# Redesigning a Helical Minibinder Against an Archaeal Zinc Ribbon Protein

## The starting design and how it sits

The target was a putative zinc ribbon domain-containing protein from Archaea; in proteins of this class, cysteines typically hold a zinc ion.

Target sequence: MEGNPCESCNRPMHSEKNHGGGFAGNPYCDFCTDGDGNLNSFEEIRKGMVDFAVSRDDIGTREAQEVANQHLRKMPAWRHLYEAE

The binder was an 85-residue helical minibinder.

Starting binder sequence: SRERILRRIRDYVMYHWMMGPLSPAEERELRRLLREYLRRFAPEDAEEVIRRIERLPSAELAAEELMSHYPEVHRIMKRLIFGHN

The predicted pose of the binder on its target:
């Protein structure tokens, strides 16, 4: 099995342990969840992606936020936050 | 330092999640970082674990195997990716 993508960050989940709370029915991975398998806040997840973009691409915070938003707007967990009316 | 190498590994792993498959050059560099970590910080197991991860079809799976094999690595990576203090 190729692993099911985490619905928060897209990480492929290859084993039961990769799922939040160690429960294979959890659509979110253990990196995106607390010890009980509950999804972390949007701001915590976005901050991690911003920090990655700053580190990887050596870019400013504004640009890094756009990189993070481009990814997160595609994620089932977060796309509703980008569908502002 | 240990975290410096793991931070570089983090950058490749998160790139894979966010941007898609790594290029062949990126695959080689991630595998090189994994071997460097093993030889420097887990030398007693290094060659056995290196042989195991070399059989895996992608460097992303190799990184997942490292985190699965060493709980300390998993804990640090979770903190570096989406963690807080």
């Amino acid at each position: 099995m190729e692993g099911n993508p985490c619905e928060s960050c897209n990480r492929p989940m290859h084993s039961e342990k990769n799922h939040g709370g160690g429960f294979a029915g959890n659509p979110y991975c253990d990196f995106c969840t607390d010890g009980d398998g509950n999804l972390n806040s949007f701001e915590e997840i976005r901050k991690g992606m911003v920090d990655f973009a700053v580190s990887r691409d050596d870019i400013g915070t504004r640009e890094a936020q756009e990189v993070a938003n481009q990814h997160l707007r595609k994620m089932p967990a977060w796309r509703h936050l980008y569908e502002a009316e | 330092s240990r975290e410096r190498i793991l931070r570089r590994i983090r950058d490749y792993v998160m790139y894979h999640w966010m941007m898609g498959p790594l290029s062949p050059a990126e695959e080689r560099e991630l595998r090189r970082l994994l071997r460097e970590y093993l030889r420097r910080f887990a030398p007693e197991d290094a060659e056995e674990v290196i042989r195991r991860i070399e059989r895996l079809p992608s460097a992303e799976l190799a990184a997942e195997e490292l985190m699965s094999h060493y709980p300390e690595v998993h804990r640090i990576m979770k903190r570096l990716i989406f963690g807080h203090n």

The binder's first, second, fourth and fifth helices touched the target. Target Phe31 lay at the centre, with binder residues Trp17, Met67, His74, Lys78, Ile81 and Phe82 packed against it. Phe82 also reached target Cys9, Cys32, Ile45, Gly48 and Met49. To one side, binder Asp11, Met14, Tyr15 and Met18 met target Phe52 and its neighbours. Elsewhere, binder Glu26 and Glu64 formed salt bridges with target Arg56 and Arg11, and Glu60 and Leu61 met target His14.

Structures and binding effects alike were computed, the effects from interface scores, and nothing was tested by experiment. Each mutant was compared with the reference, the best design so far, and replaced it only if predicted to bind better.

## Met14→Tyr

Binding to the target after Met14→Tyr was predicted, tentatively, to be reduced. In the first helix, Met14 packed on target Met49 and Phe52, and Tyr14 packed on the same two residues. The only visible loss was nearby, where binder Arg10 gave up a hydrogen bond to target Ser55. The contacts therefore explain little of the result. The reference kept Met14.

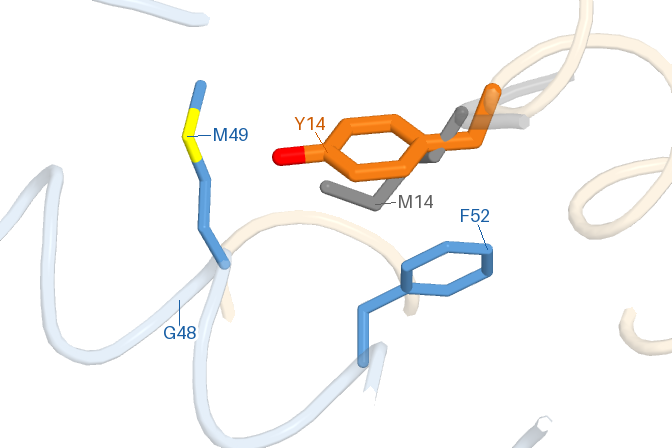
Met14→Tyr beside target Gly48, Met49 and Phe52, with the old side chain in gray, the new one in orange and the target's residues in blue. In every panel, a dashed line is a polar contact in that particular model; only those that persist from model to model count as bonds in the text.

## Met67→Trp

Put simply, Met67→Trp was predicted to make this binder stick to the target more tightly. Residue 67, in the fourth helix, packed on target Phe31 before and after the change. Tryptophan probably offered that ring a broader, aromatic surface. Binder His84 also gained a hydrogen bond to target Glu44. The mutant became the new reference, carrying Trp67.

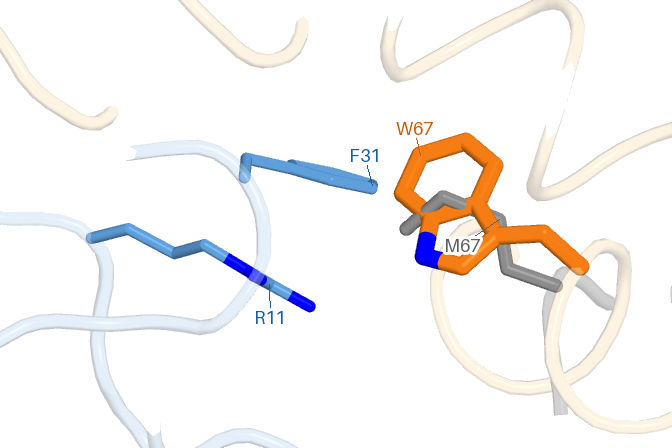
Met67→Trp beside target Arg11 and Phe31.

## Ser68→Tyr

With Ser68→Tyr, the predicted affinity of the binder for the target fell. In the reference, Ser68, next to Trp67, hydrogen-bonded to target Lys17. Tyr68 packed on Lys17 instead and hydrogen-bonded to target Arg11, Asn18 and Asp30. Meanwhile, binder Trp17 lost its packing on target Cys9, and Glu60 its packing on target His14. The longer list of polar contacts did not bring a better prediction, perhaps because the bulkier side chain disturbed its surroundings. Ser68 stayed.

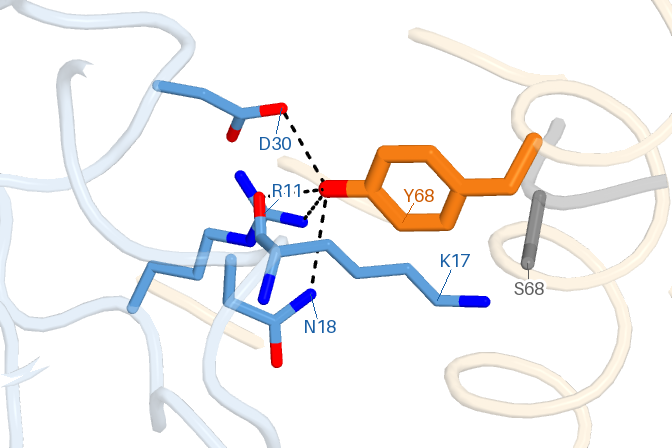
Ser68→Tyr beside target Arg11, Lys17, Asn18 and Asp30.

## His84→Ser

For this binder, His84→Ser was predicted to be roughly neutral for binding. His84, in the loop after the fifth helix, had hydrogen-bonded to target Glu44; the shorter Ser84 made no lasting contact with the target. The hydrogen bond between binder Ser68 and target Lys17 disappeared as well. Neither bond, it seems, contributed much to the prediction. With no gain to carry forward, the reference retained His84.

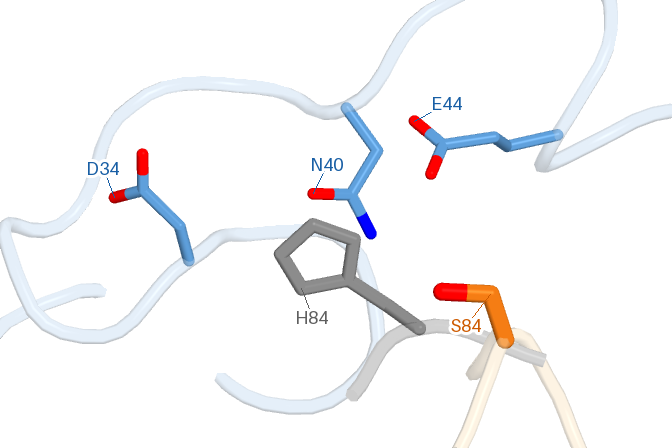
His84→Ser beside target Asp34, Asn40 and Glu44.

## Ile81→Gly

Binding to the target after Ile81→Gly was predicted, tentatively, to be greatly reduced. Ile81, in the fifth helix, packed on target Phe31. Gly81 left that ring and only grazed target Gly48. Glycine has no side chain with which to cover a hydrophobic surface, which probably accounts for much of the loss. The reference kept Ile81.

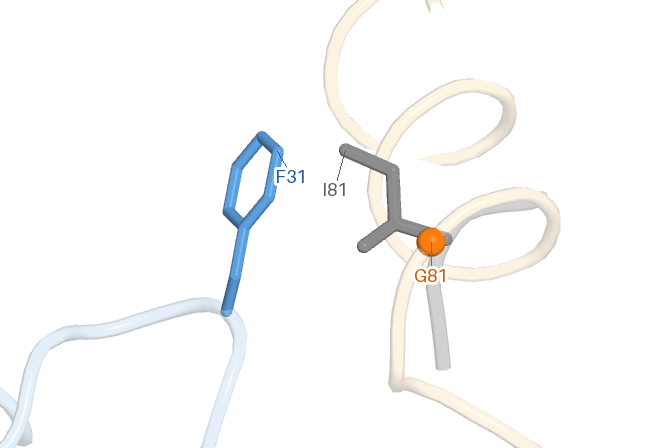
Ile81→Gly beside target Phe31.

## Tyr15→Ser + His74→Val

Put simply, Tyr15→Ser + His74→Val was predicted to make this binder stick to the target less tightly. Tyr15, in the first helix, packed on target Phe52 and Arg56; Ser15 kept only Phe52. His74, in the fifth helix, hydrogen-bonded to target Asp30 and packed on Phe31, whereas Val74 made only glancing contact with either. Both replacements were smaller and covered less of the target, a likely reason for the decline, but the pair does not show which mattered more. Neither was adopted.

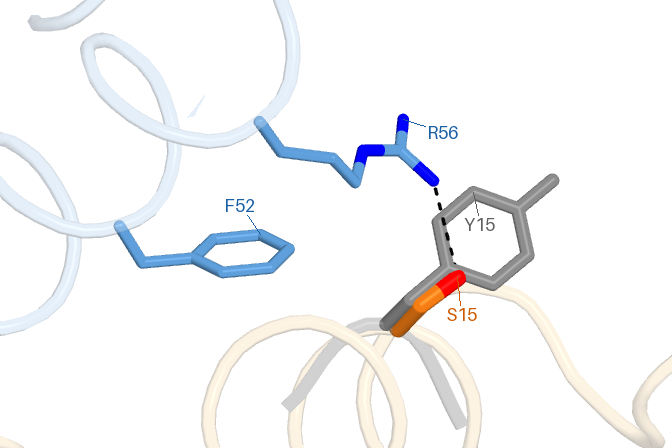
Tyr15→Ser beside target Phe52 and Arg56.

## Trp67→Arg + Ile81→Met

With Trp67→Arg + Ile81→Met, the predicted affinity of the binder for the target fell steeply. Both new side chains still packed on target Phe31, as the old ones had. However, Arg67 brought a positive charge close to target Arg11, and repulsion between the two may have contributed. The share due to Met81 cannot be separated. The reference remained as it was, with Trp67 and Ile81.

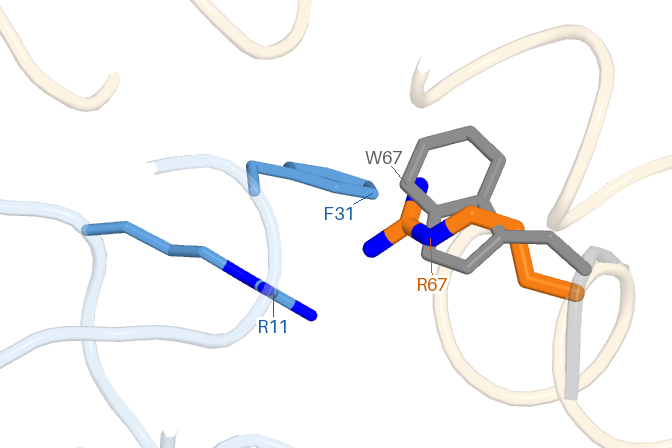
Trp67→Arg beside target Arg11 and Phe31.

## Met14→Ile + Pro57→Leu

For this binder, Met14→Ile + Pro57→Leu was predicted to hinder binding severely. Ile14 kept the packing on target Phe52 but lost Met49, perhaps because its side chain is shorter than methionine's. Residue 57, in a loop, had no steady target contact before or after, so any effect there would have been indirect. The two changes were not tried apart, and the blame cannot be divided. Both were left out of the reference.

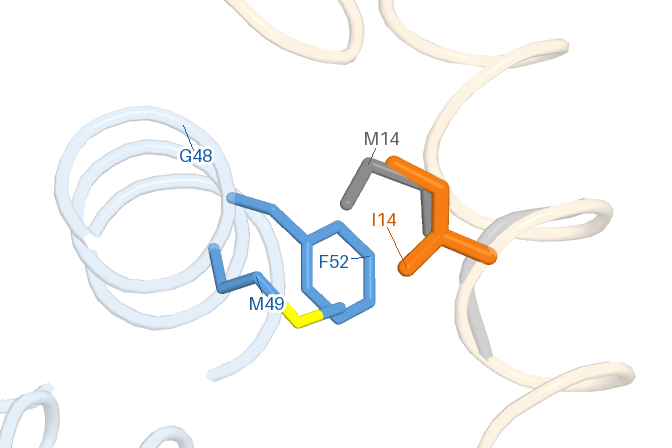
Met14→Ile beside target Gly48, Met49 and Phe52.

## Glu64→Leu

Binding to the target after Glu64→Leu was predicted, tentatively, to be greatly reduced. Glu64, in the fourth helix, formed a salt bridge with target Arg11. Leucine is uncharged and cannot replace that interaction, which is the likeliest reason for the drop. The mutant's placement on the target was also too uncertain for its new contacts to be read. Glu64 stayed in the reference.

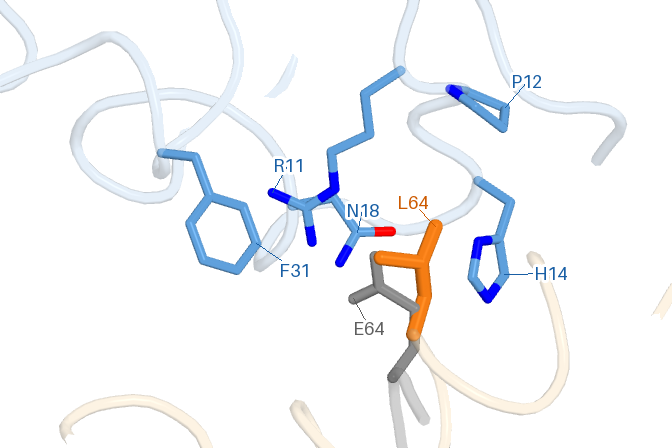
Glu64→Leu beside target Arg11, Pro12, His14, Asn18 and Phe31.

## His74→Lys

Put simply, His74→Lys was predicted to make this binder stick to the target less tightly. His74 hydrogen-bonded to target Asp30 and packed on Phe31. Lys74 kept the packing and formed a salt bridge with Asp30, an exchange that looks favourable on paper. The contacts do not explain the poorer prediction. The reference kept His74.

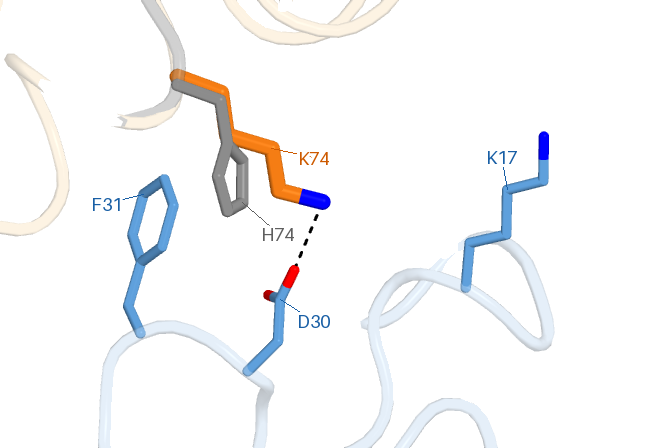
His74→Lys beside target Lys17, Asp30 and Phe31.

## His16→Phe + Ile81→Ala

With His16→Phe + Ile81→Ala, the predicted affinity of the binder for the target rose. In the first helix, His16 had only brushed target Pro12, while Phe16 packed on it. Ala81 still packed on target Phe31 despite its smaller size. The backbone of binder Met18 gained a hydrogen bond to target His71, although contacts made by Trp17, Glu60 and Ser68 to target Cys9, His14 and Lys17 were lost. Added hydrophobic contact at Pro12 may have helped, but the pair leaves the credit undivided. The new reference carried Phe16 and Ala81 alongside Trp67.

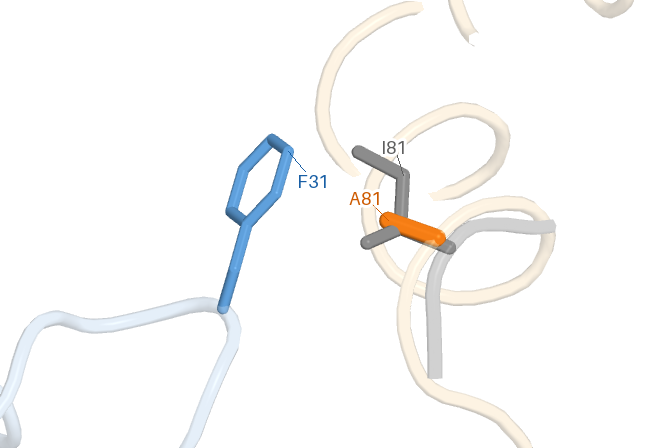
Ile81→Ala beside target Phe31.

## Phe16→Ile

For this binder, Phe16→Ile was predicted to be roughly neutral for binding. Ile16 lost the steady packing on target Pro12, while binder Ser68 regained its hydrogen bond to target Lys17. The contact with Pro12 therefore seems to carry little weight by itself, or its loss was offset elsewhere. Phe16 remained in the reference.

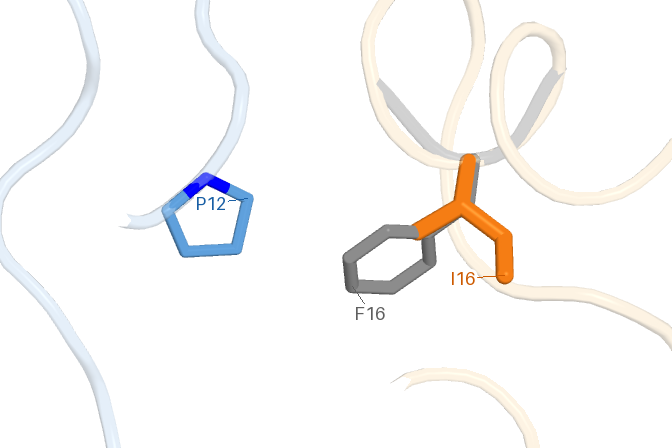
Phe16→Ile beside target Pro12.

## Asp11→Tyr + Tyr15→Leu

Binding to the target after Asp11→Tyr + Tyr15→Leu was predicted, tentatively, to be reduced. Both new residues still packed on target Phe52 and Arg56. What disappeared was the hydrogen bond from binder Asp11 to target Ser55, along with the one from Met18's backbone to target His71. Lost polar contacts may explain the decline, though the two changes cannot be judged separately. The reference kept Asp11 and Tyr15.

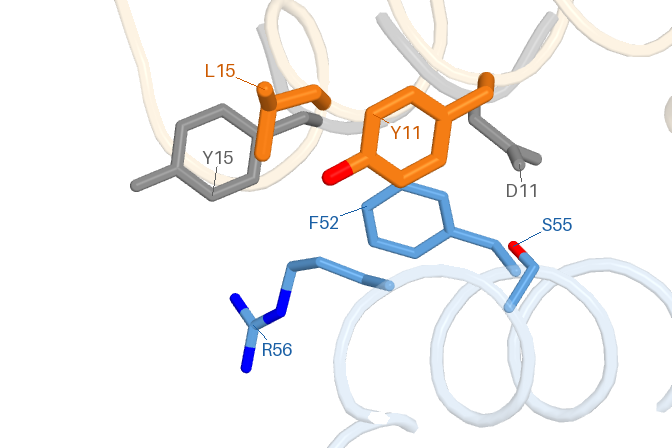
Asp11→Tyr + Tyr15→Leu beside target Phe52, Ser55 and Arg56.

## Asp11→Glu + Phe82→Val

Put simply, Asp11→Glu + Phe82→Val was predicted to make this binder stick to the target much less tightly. Glu11 preserved all of Asp11's contacts: packing on target Phe52 and Arg56, and the hydrogen bond to Ser55. Phe82, in the fifth helix, had packed on target Cys9, Phe31, Cys32, Ile45 and Met49; Val82 packed only on Glu44. The smaller side chain probably left this hydrophobic site poorly filled, though a contribution from Glu11 cannot be excluded. Neither change was carried forward.

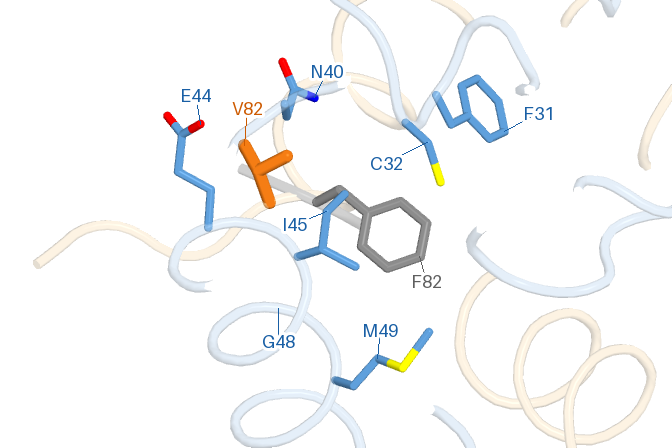
Phe82→Val beside target Phe31, Cys32, Asn40, Glu44, Ile45, Gly48 and Met49.

## Met14→Asp

With Met14→Asp, the predicted affinity of the binder for the target fell steeply. Met14 had packed on target Met49 and Phe52. A charged aspartate is poorly suited to such hydrophobic company, a plausible cause of the loss. The mutant's pose was too uncertain to show what Asp14 touched. Met14 stayed.

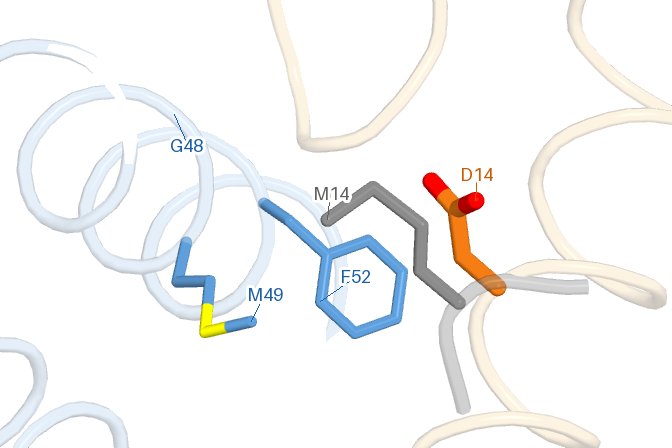
Met14→Asp beside target Gly48, Met49 and Phe52.

## Glu60→Gln

For this binder, Glu60→Gln was predicted to be roughly neutral for binding. Glu60, in the fourth helix, hydrogen-bonded to target His14, while Gln60 only skimmed His14 and Pro12. Neither that bond nor the negative charge appears essential here. The reference retained Glu60.

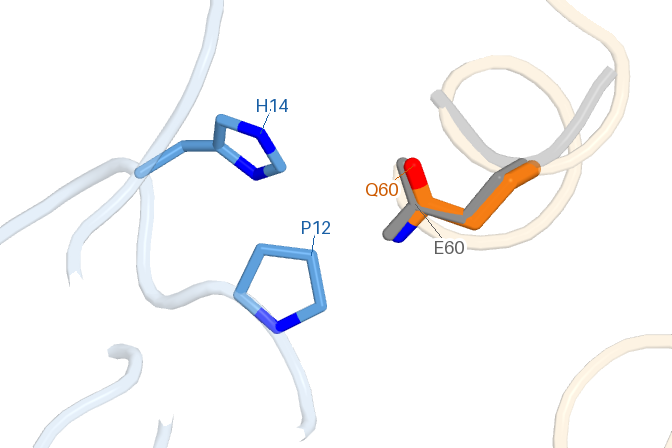
Glu60→Gln beside target Pro12 and His14.

## His74→Phe + Ala81→Val

Binding to the target after His74→Phe + Ala81→Val was predicted, tentatively, to be about unchanged. Phe74 gave up the hydrogen bond to target Asp30 but packed on both Asp30 and Phe31. Val81 packed on Phe31, as Ala81 had. Aromatic packing may have made up for the lost bond, although opposing effects from the two changes could also have cancelled. His74 and Ala81 stayed in the reference.

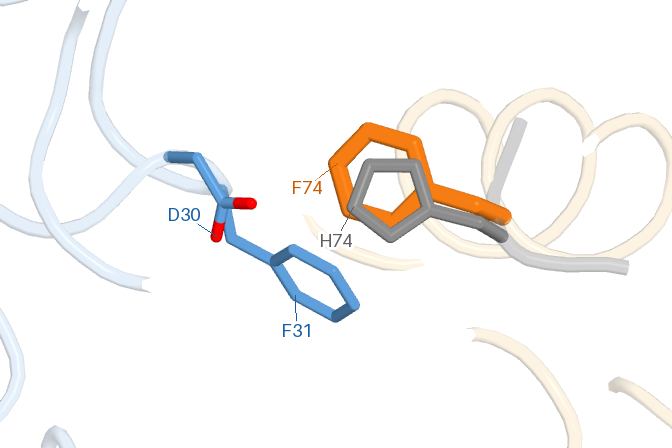
His74→Phe beside target Asp30 and Phe31.

## Phe82→Ala

Put simply, Phe82→Ala was predicted to make this binder stick to the target less tightly. Phe82's broad packing gave way to faint contact with target Glu44, Lys47 and Gly48. A new hydrogen bond from the backbone of binder Gly83 to Lys47 did not make up the difference. Alanine is probably too small to fill the space the ring had occupied. Phe82 was kept.

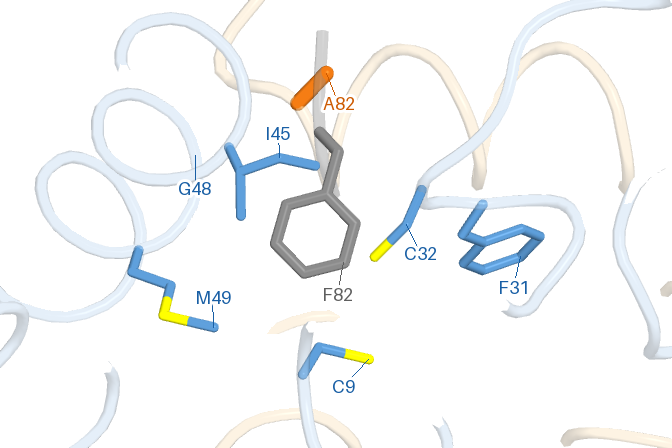
Phe82→Ala beside target Cys9, Phe31, Cys32, Ile45, Gly48 and Met49.

## Leu61→Ser

With Leu61→Ser, the predicted affinity of the binder for the target fell. Leu61, in the fourth helix, packed on target His14, and the small, polar Ser61 made no steady contact. Binder Ser68 regained its hydrogen bond to target Lys17, while Met18's backbone lost its bond to target His71. The loss of hydrophobic contact at His14 is the simplest explanation. The reference again stood.

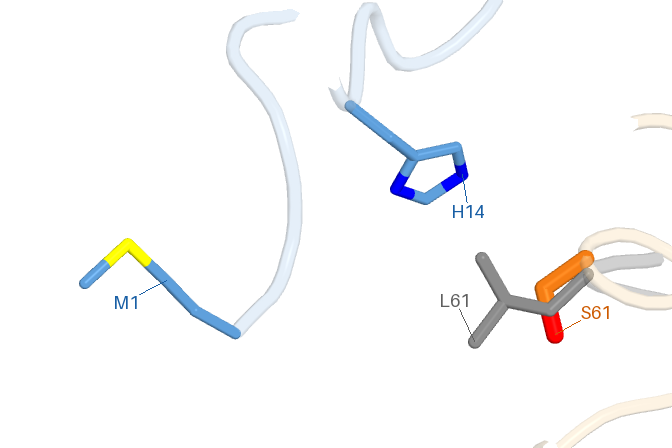
Leu61→Ser beside target Met1 and His14.

## The final design

The best design overall was the reference carrying Met67→Trp, His16→Phe and Ile81→Ala. It was predicted to bind far better than the starting design, with a confidently modelled interface.

Final binder sequence: SRERILRRIRDYVMYFWMMGPLSPAEERELRRLLREYLRRFAPEDAEEVIRRIERLPSAELAAEELWSHYPEVHRIMKRLAFGHN

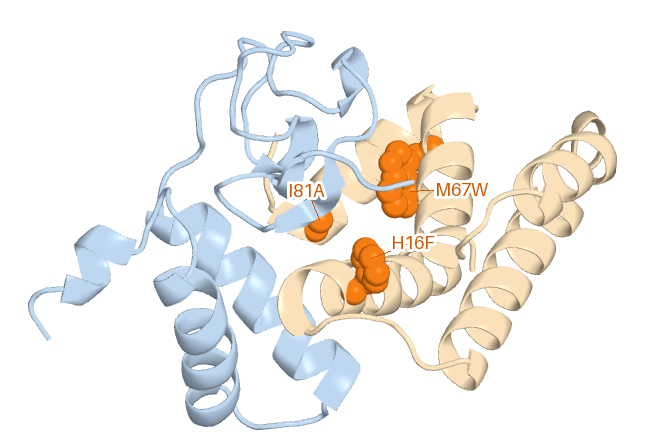
The whole final complex, with the target in pale blue, the binder in pale orange and the side chains that differ from the start as orange spheres.

## What this target wants from a binder

The predictions favor a hydrophobic, largely aromatic surface around target Phe31. Position 82 needs a large ring: alanine was predicted to be worse, as was valine when paired with another change. At position 67, tryptophan was preferred to methionine, and arginine fared badly in a pair. Position 81 needs some side chain, but not a large one: alanine was accepted within an improved pair, whereas glycine was strongly disfavored.

Beside target Met49 and Phe52, methionine is the predicted choice at position 14; tyrosine and aspartate were worse, as was isoleucine in a pair. Leucine at position 61 suits target His14 better than serine does. Glutamate at position 64 appears to matter for its charge opposite target Arg11, where added positive charge is best avoided.

Other positions allow less certain advice. Asp11 and Tyr15 are sensible to keep, but their changes were tested only in pairs. At position 74, histidine was preferred to lysine, and phenylalanine was tolerated in a pair. Positions 16, 60 and 84 accepted isoleucine, glutamine and serine with little predicted effect. Finally, counting polar contacts can mislead: tyrosine at position 68 and lysine at position 74 both formed attractive ones, yet both were predicted to weaken binding.